The target is a glutaredoxin family protein from the Cyanobacteriota/Melainabacteria group. Its site combines a helical stretch rich in hydrophobic side chains with a more polar patch of neighboring helices and loops.

Target sequence: MNCFSVFEKLWQRLKPQVESSRFAGFDLTKQPDELVLYKFDRCIFCQRVMGFIRQHQLPVSYRDVQETPAYRQELFQLTGRTQVPCLVIDGQPMLESADIVAYLRHIYVSADKPTHAS

The binder is a nanobody with this starting sequence: QVQLQESGGGLVQAGGSLRLSCTASGRTSSIILVGWFRQAPGKEREFVATVIWRNGNTDYADSVKGRFTISRDNAKNTVYLQMNSLKPEDTAVYYCAALAYLYPDSGDTRAYWGQGTQVTVSS

Computed backbone of the complex, before any changes:
């Protein structure tokens, strides 16, 4: 019965640290020089990311892992897996479509957190 | 979606040490944090230690600070609990648990639990 309650108490205490760690290892102070999305067209999670990219006309290059098998190999070398979507941000991979959208929104769209003008 | 397997429990004399391991599999990129919890007979399950998956920051229950250390292995997906200076009061079933996002594009989370490993500290 109390297993969920124990986790909820922990979660409430740690939630600020968790939220601030969401993009640990990524530079949020400037726009990246290079954005590459590994994807394939029929992947529903990839479609969500690509939809956001198109809506805001973001400067993201695509690498389709089904059309070009060499890109699937690249993705495996970068992440140890073939999971898509994967956004590579100045050479550093980010998995999970929700994180990818939140990162792109923060850098290019949102005014909710400070960003440095270059 | 996330499976957890604990190992490393056993019988140890007071003052001794044990190292617990928890290996995560499945959709591990969705993991937010991993922690250890314990339940002694007749008591409610209690928090022991946790590590935030993405930045490695740790947190501990007051009762174990200075004696227990949680860490992540660079070999991926494994969390350790090093338990030193063990006391009879540390006797419990220790559970590894993970909190993870349930779906992409959702803030909804779900807890996943291992089956537990017994730690018995004799006086």
């Amino acid at each position: 019965m109390n297993c969920f309650s124990v986790f909820e108490k922990l979660w409430q205490r740690l939630k600020p640290q968790v939220e601030s760690s969401r993009f640990a290892g990524f530079d949020l102070t400037k726009q990246p020089d290079e954005l590459v999305l590994y994807k394939f067209d029929r992947c529903i999670f990839c479609q969500r990311v690509m939809g956001f990219i198109r809506q805001h006309q973001l400067p993201v290059s695509y690498r389709d892992v089904q059309e070009t098998p060499a890109y699937r190999q690249e993705l495996f070398q970068l992440t140890g897996r073939t999971q898509v979507p994967c956004l590579v941000i100045d050479g550093q991979p980010m998995l999970e479509s929700a994180d990818i959208v939140a990162y792109l929104r923060h850098i290019y769209v949102s005014a909710d957190k400070p960003t440095h003008a270059s | 979606q996330v499976q957890l397997q604990e190992s490393g429990g056993g019988l140890v004399q007071a003052g001794g040490s044990l190292r617990l391991s928890c290996t995560a599999s499945g959709r591990t990129s969705s993991i937010i944090l991993v922690g250890w919890f314990r339940q002694a007979p007749g008591k409610e399950r209690e928090f022991v230690a946790t590590v935030i998956w993405r930045n490695g920051n740790t947190d501990y229950a007051d009762s174990v600070k200075g004696r227990f250390t949680i860490s992540r292995d660079n070999a991926k997906n494994t969390v350790y609990l090093q338990m030193n200076s063990l006391k009879p009061e540390d006797t419990a079933v220790y559970y590894c648990a993970a909190l993870a996002y349930l779906y992409p594009d959702s803030g909804d989370t779900r807890a996943y639990w291992g089956q537990g490993t017994q730690v018995t500290v004799s006086s």

Both chains are numbered sequentially, without an antibody numbering scheme. All structures and binding effects here are computed, and none has been tested by experiment.

At the start, binder Leu33, Phe37, Ala97, Leu99, Ala111 and Trp113 gather around target Phe7. Binder Arg27, Arg54, Asp59 and Asp105 form salt bridges with target Glu96, Asp99, Arg13 and Arg48, respectively. Each round mutates the best design so far and is judged against it.

If you make S30R/R54G in this binder, predicted binding goes down. In CDR2, Arg54 pairs with target Asp99 and hydrogen-bonds to the backbone of target Arg22, which glycine has no side chain to do. Binder Ser30 only grazes target Glu96, but the variant has no reliable pose, so either mutation could be responsible.

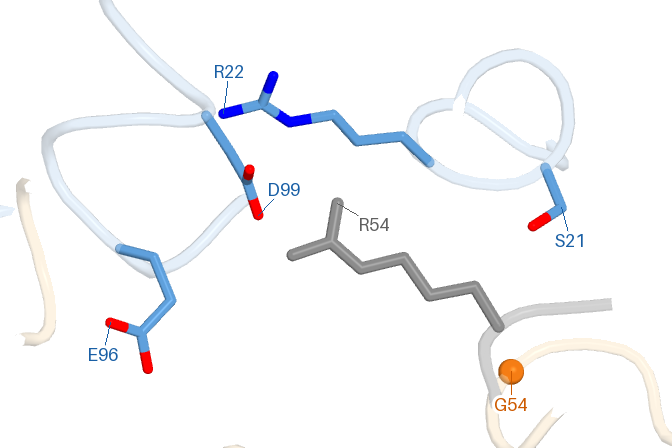
R54G is shown near target Arg22 and Asp99, with the old side chain gray, the new residue orange and target residues blue. Dashes in these pictures mark polar contacts in a single prediction; the text goes by what most predictions agree on, which may be fewer bonds.

According to the structural model, A98G/L99I decreases binding. In CDR3, Leu99 lies against target Phe7 and Trp11, while Ala98 just brushes Phe7. The new contacts are uncertain, but isoleucine's earlier branch may fit the rings poorly, or glycine may loosen the loop.

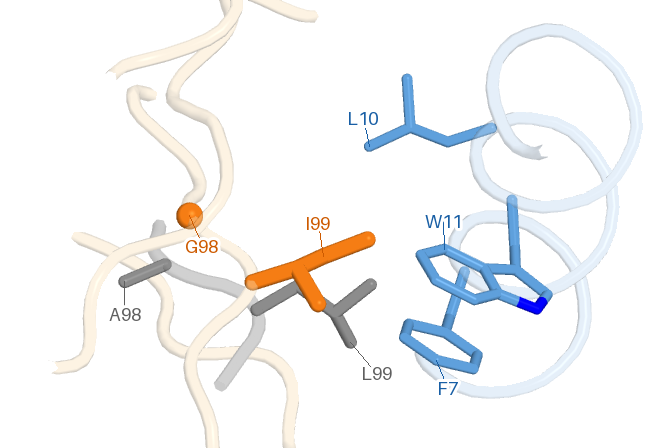
A98G/L99I is shown beside target Phe7, Leu10 and Trp11.

Consider R54N/L102K/Y103G, which is expected to worsen binding. Asparagine cannot keep the salt bridge to target Asp99, while binder Leu102 and Tyr103 have no steady contacts to lose. Without a dependable pose, the cause stays unresolved.

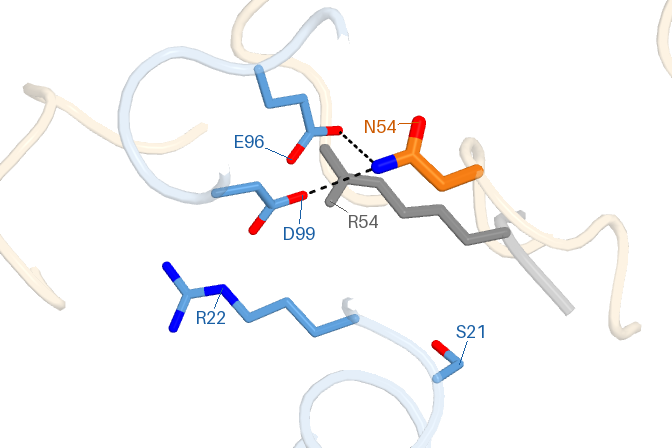
R54N is shown near target Ser21, Arg22 and Asp99.

The modeled interface after S29G/R54S is plausibly less stable. In CDR1, Ser29 hydrogen-bonds to target Gln83 and Glu96. Removing its hydroxyl while shortening binder Arg54 may release two polar anchors at once, although the variant cannot be placed with confidence.

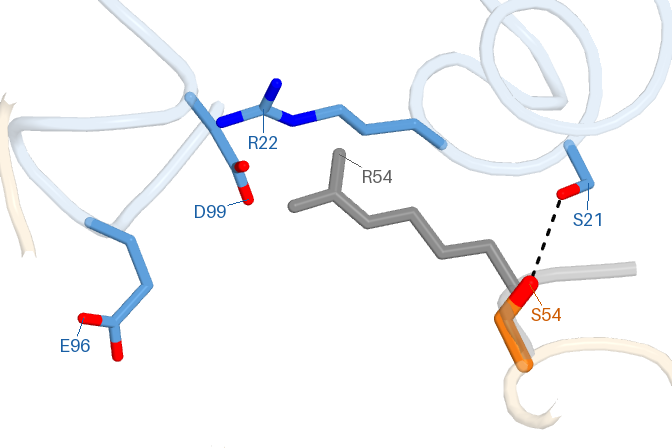
R54S is shown near target Arg22, Glu96 and Asp99.

If you make R27D/L99F, computed binding falls. Aspartate puts a negative charge where CDR1 had paired with target Glu96, and phenylalanine may crowd target Phe7 and Trp11. Both explanations are inferred from the old contacts, since no clear new pose emerges.

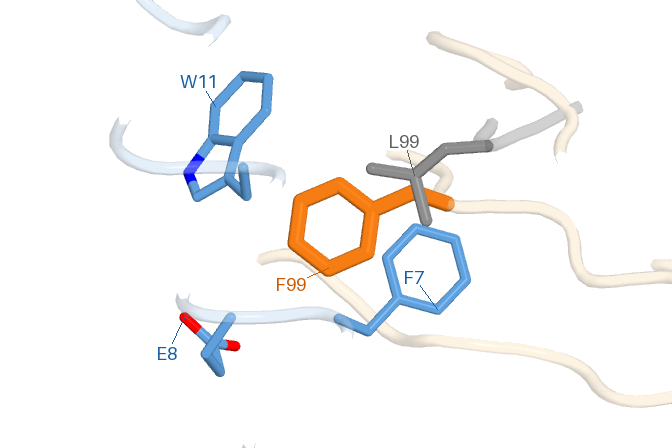
L99F is shown beside target Phe7 and Trp11.

According to the model, L33N/N55Y/D59R weakens binding. Binder Leu33 touches target Phe7, Asn55 touches target Ser21, and Asp59 pairs with target Arg13. The new arrangement is unclear, but a polar amide in the hydrophobic cluster and an arginine facing another arginine are both likely liabilities.

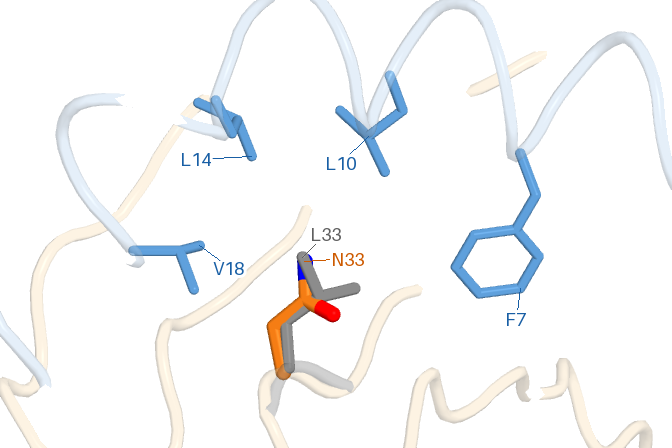
L33N is overlaid on the earlier pose, near target Phe7, Leu10 and Leu14.

Consider I52W/D59Y, which tends to worsen predicted binding. In CDR2, Ile52 rests on target Gln17 and Val18, where tryptophan may be too large, and tyrosine gives up the charge that pairs with target Arg13. This variant also lacks a convincing pose, and the starting sequence remains the best design so far.

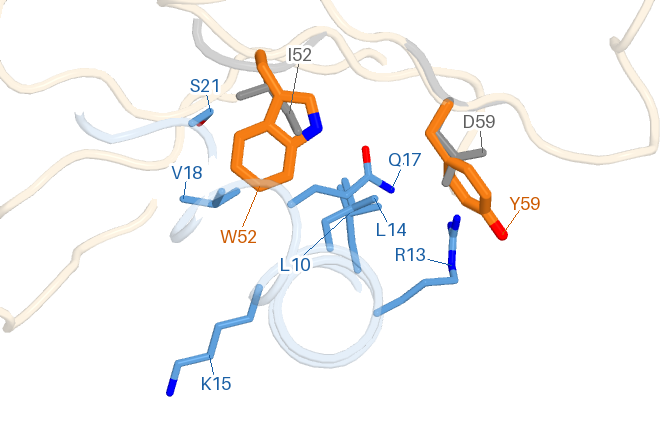
I52W/D59Y is overlaid on the earlier pose, near target Arg13, Gln17 and Val18.

The modeled interface after I32L/D105Y is plausibly more stable. In CDR1, Leu32 keeps the contact with target Val18. In CDR3, Tyr105 gives up the salt bridge to target Arg48 but lies against both that residue and target Phe45. A broad ring may repay the lost charge pair, though the two mutations are not tested apart. Both are carried forward.

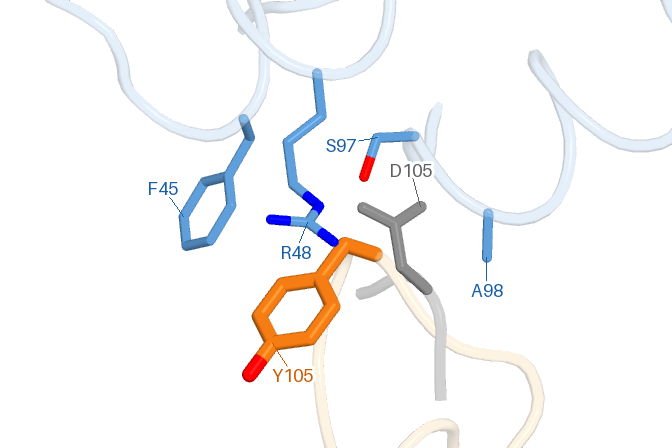
D105Y is shown beside target Phe45 and Arg48.

If you make Y103G/Y105F, predicted binding goes up. Binder Tyr103 has no steady partner, and its glycine replacement only skims target Phe45. Binder Phe105 keeps target Arg48 but leaves Phe45. Elsewhere, binder Arg27 gains contact with target Phe45, and binder Tyr101 with target Ala98, suggesting that the loops settle differently. This becomes the best design so far.

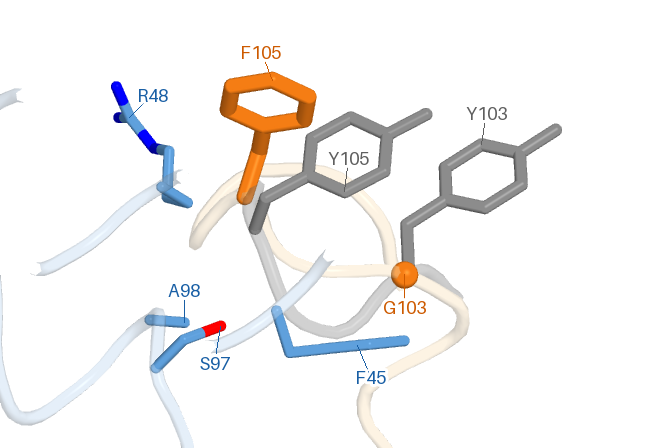
Y103G/Y105F is shown near target Phe45, Arg48 and Ala98.

According to the model, N57T/D59E/Y101R sharply decreases binding. Binder position 57 still grazes target Gln17, and Glu59 preserves the bridge to target Arg13. The conspicuous change is in CDR3, where Tyr101 had hydrogen-bonded to target Arg22 and Asp99 and covered target Glu96 and Ala98. Arginine loses these contacts and brings its positive charge near Arg22. That probably outweighs the packing gained elsewhere, although CDR1 also loses contacts and no mutation is isolated.

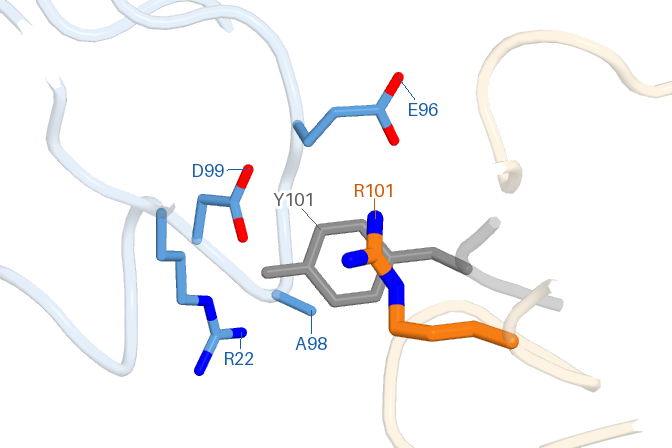
Y101R is shown among target Arg22, Glu96, Ala98 and Asp99.

Consider S30T/I52M, which is predicted to worsen binding greatly. Binder Ser30 has a backbone hydrogen bond with target Glu96 that a branched threonine might disturb, and flexible methionine may fit target Gln17 and Val18 less snugly than isoleucine. No trustworthy pose is available to decide between these ideas.

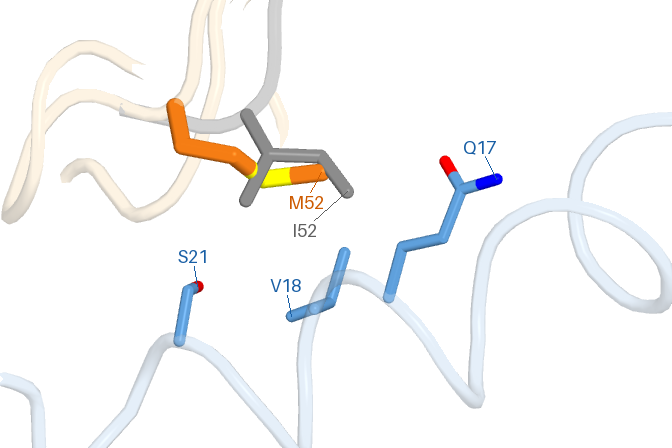
I52M is shown beside target Gln17, Val18 and Ser21.

The modeled interface after R54D/A97P is plausibly far less stable. Aspartate reverses the charge facing target Asp99, while proline may distort the base of CDR3, where Ala97 meets target Phe7. The resulting geometry is uncertain.

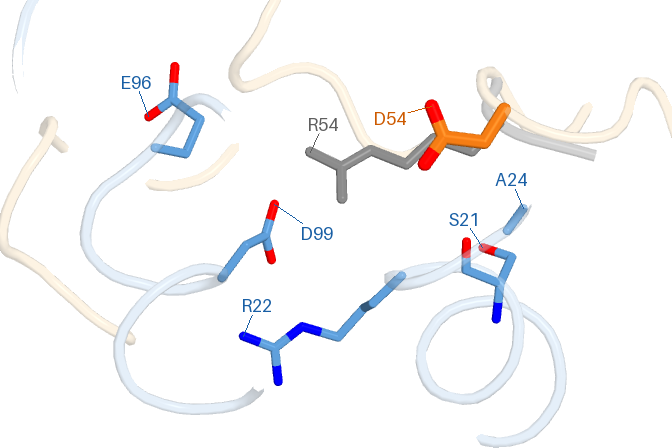
R54D is overlaid on the earlier pose, near target Arg22 and Asp99.

If you make S29E/R54M, predicted binding drops steeply. Glutamate could repel target Glu96, to which binder Ser29 had hydrogen-bonded, and methionine cannot reproduce the polar contacts of binder Arg54. The variant finds no reliable placement, and the best design so far is unchanged.

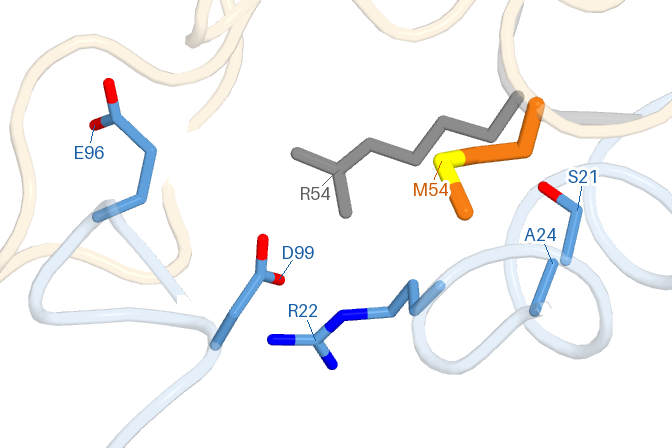
R54M is overlaid on the earlier pose, near target Ser21, Arg22 and Asp99.

According to the model, R54N/F105Y/R110S increases binding. Binder Asn54 loses the bridge to target Asp99 but nestles against target Ser21 and Arg22, hydrogen-bonding to the latter. Arg22 also gains backbone hydrogen bonds with binder Ser29 and Ile31, while losing its bond to binder Tyr101. Binder Leu32 now reaches target Trp11, Tyr105 stays on target Arg48, and position 110 has no steady contact before or after.

Removing a nearby positive charge may help target Arg22 settle against CDR1. Yet R54N also appears in an earlier losing round, so the accompanying mutations or the background evidently matter. All three mutations are kept.

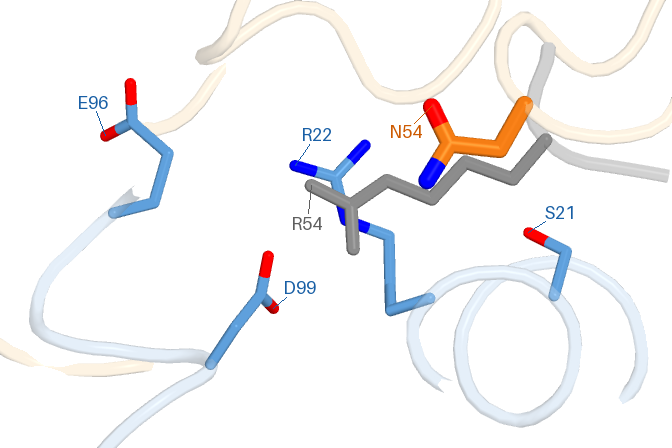
R54N is shown beside target Ser21, Arg22 and Asp99.

Consider S30R/Y105G, which is expected to weaken binding severely. Glycine removes the ring lying on target Arg48, and arginine adds bulk where CDR1 bonds to target Glu96. The new contacts cannot be established, and neither mutation is kept.

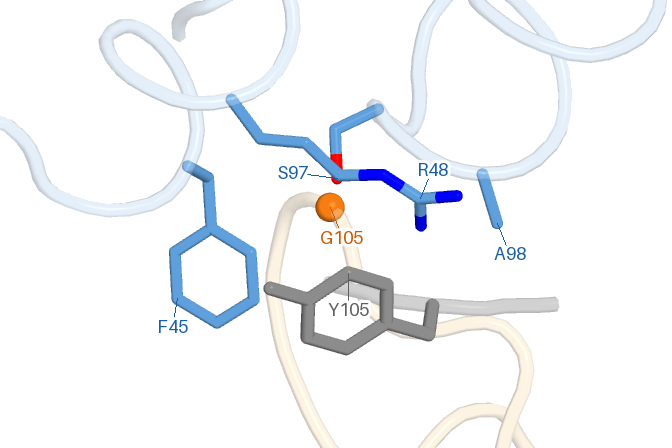
Y105G is overlaid on the earlier pose, near target Phe45 and Arg48.

The modeled interface after L99M/P104Y is plausibly about as stable as before. Binder Met99 retains the contacts with target Phe7 and Trp11. Binder Pro104 had pressed against target Phe45 and Arg48, with backbone hydrogen bonds to Arg48 and Ser97, whereas Tyr104 only brushes target Ile44, Phe45 and Arg48. The contacts do not explain why this loss costs so little, and the pair is not adopted.

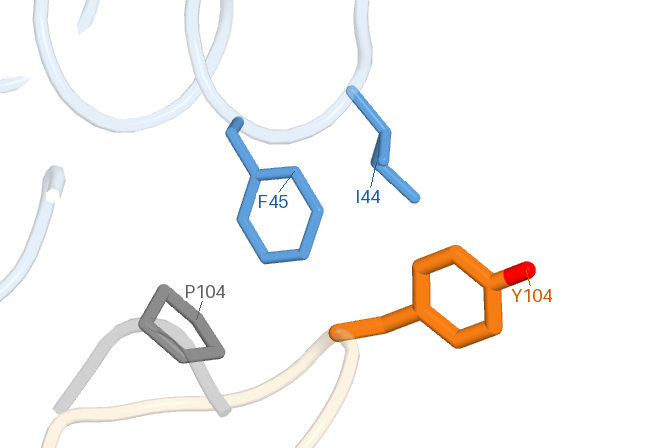
P104Y is shown near target Ile44 and Phe45, with the old binder overlaid on the new pose.

The best design overall carries I32L/R54N/Y103G/D105Y/R110S. It is predicted to bind far better than the start, with moderate confidence in the modeled interface.

Final sequence: QVQLQESGGGLVQAGGSLRLSCTASGRTSSILLVGWFRQAPGKEREFVATVIWNNGNTDYADSVKGRFTISRDNAKNTVYLQMNSLKPEDTAVYYCAALAYLGPYSGDTSAYWGQGTQVTVSS

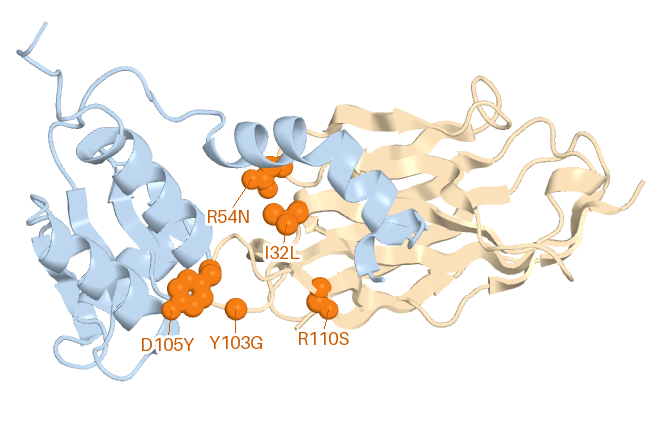
The final complex shows the target in pale blue and the binder in pale orange, with side chains changed from the start as orange spheres.

For this target, the predictions favor a hydrophobic binder surface around target Phe7, Leu10, Trp11 and Val18. Binder Leu32, Leu33, Ile52, Ala97 and Leu99 supply it, together with the framework aromatics Phe37, Phe47 and Trp113. At the polar patch, they favor small serines at binder positions 29 and 30 beside target Glu96, Tyr101 against target Asp99, and, in the final context, a neutral Asn54 beside target Arg22. The better designs also have an aromatic ring at binder position 105 on target Arg48, and keep the salt bridges from binder Arg27 and Asp59.

Because the mutations come in groups, the warnings are inferences. The predictions disfavor placing like charges opposite target Arg13, Arg22, Glu96 or Asp99, adding polarity or much bulk to the hydrophobic surface, and cutting well-engaged side chains back to glycine.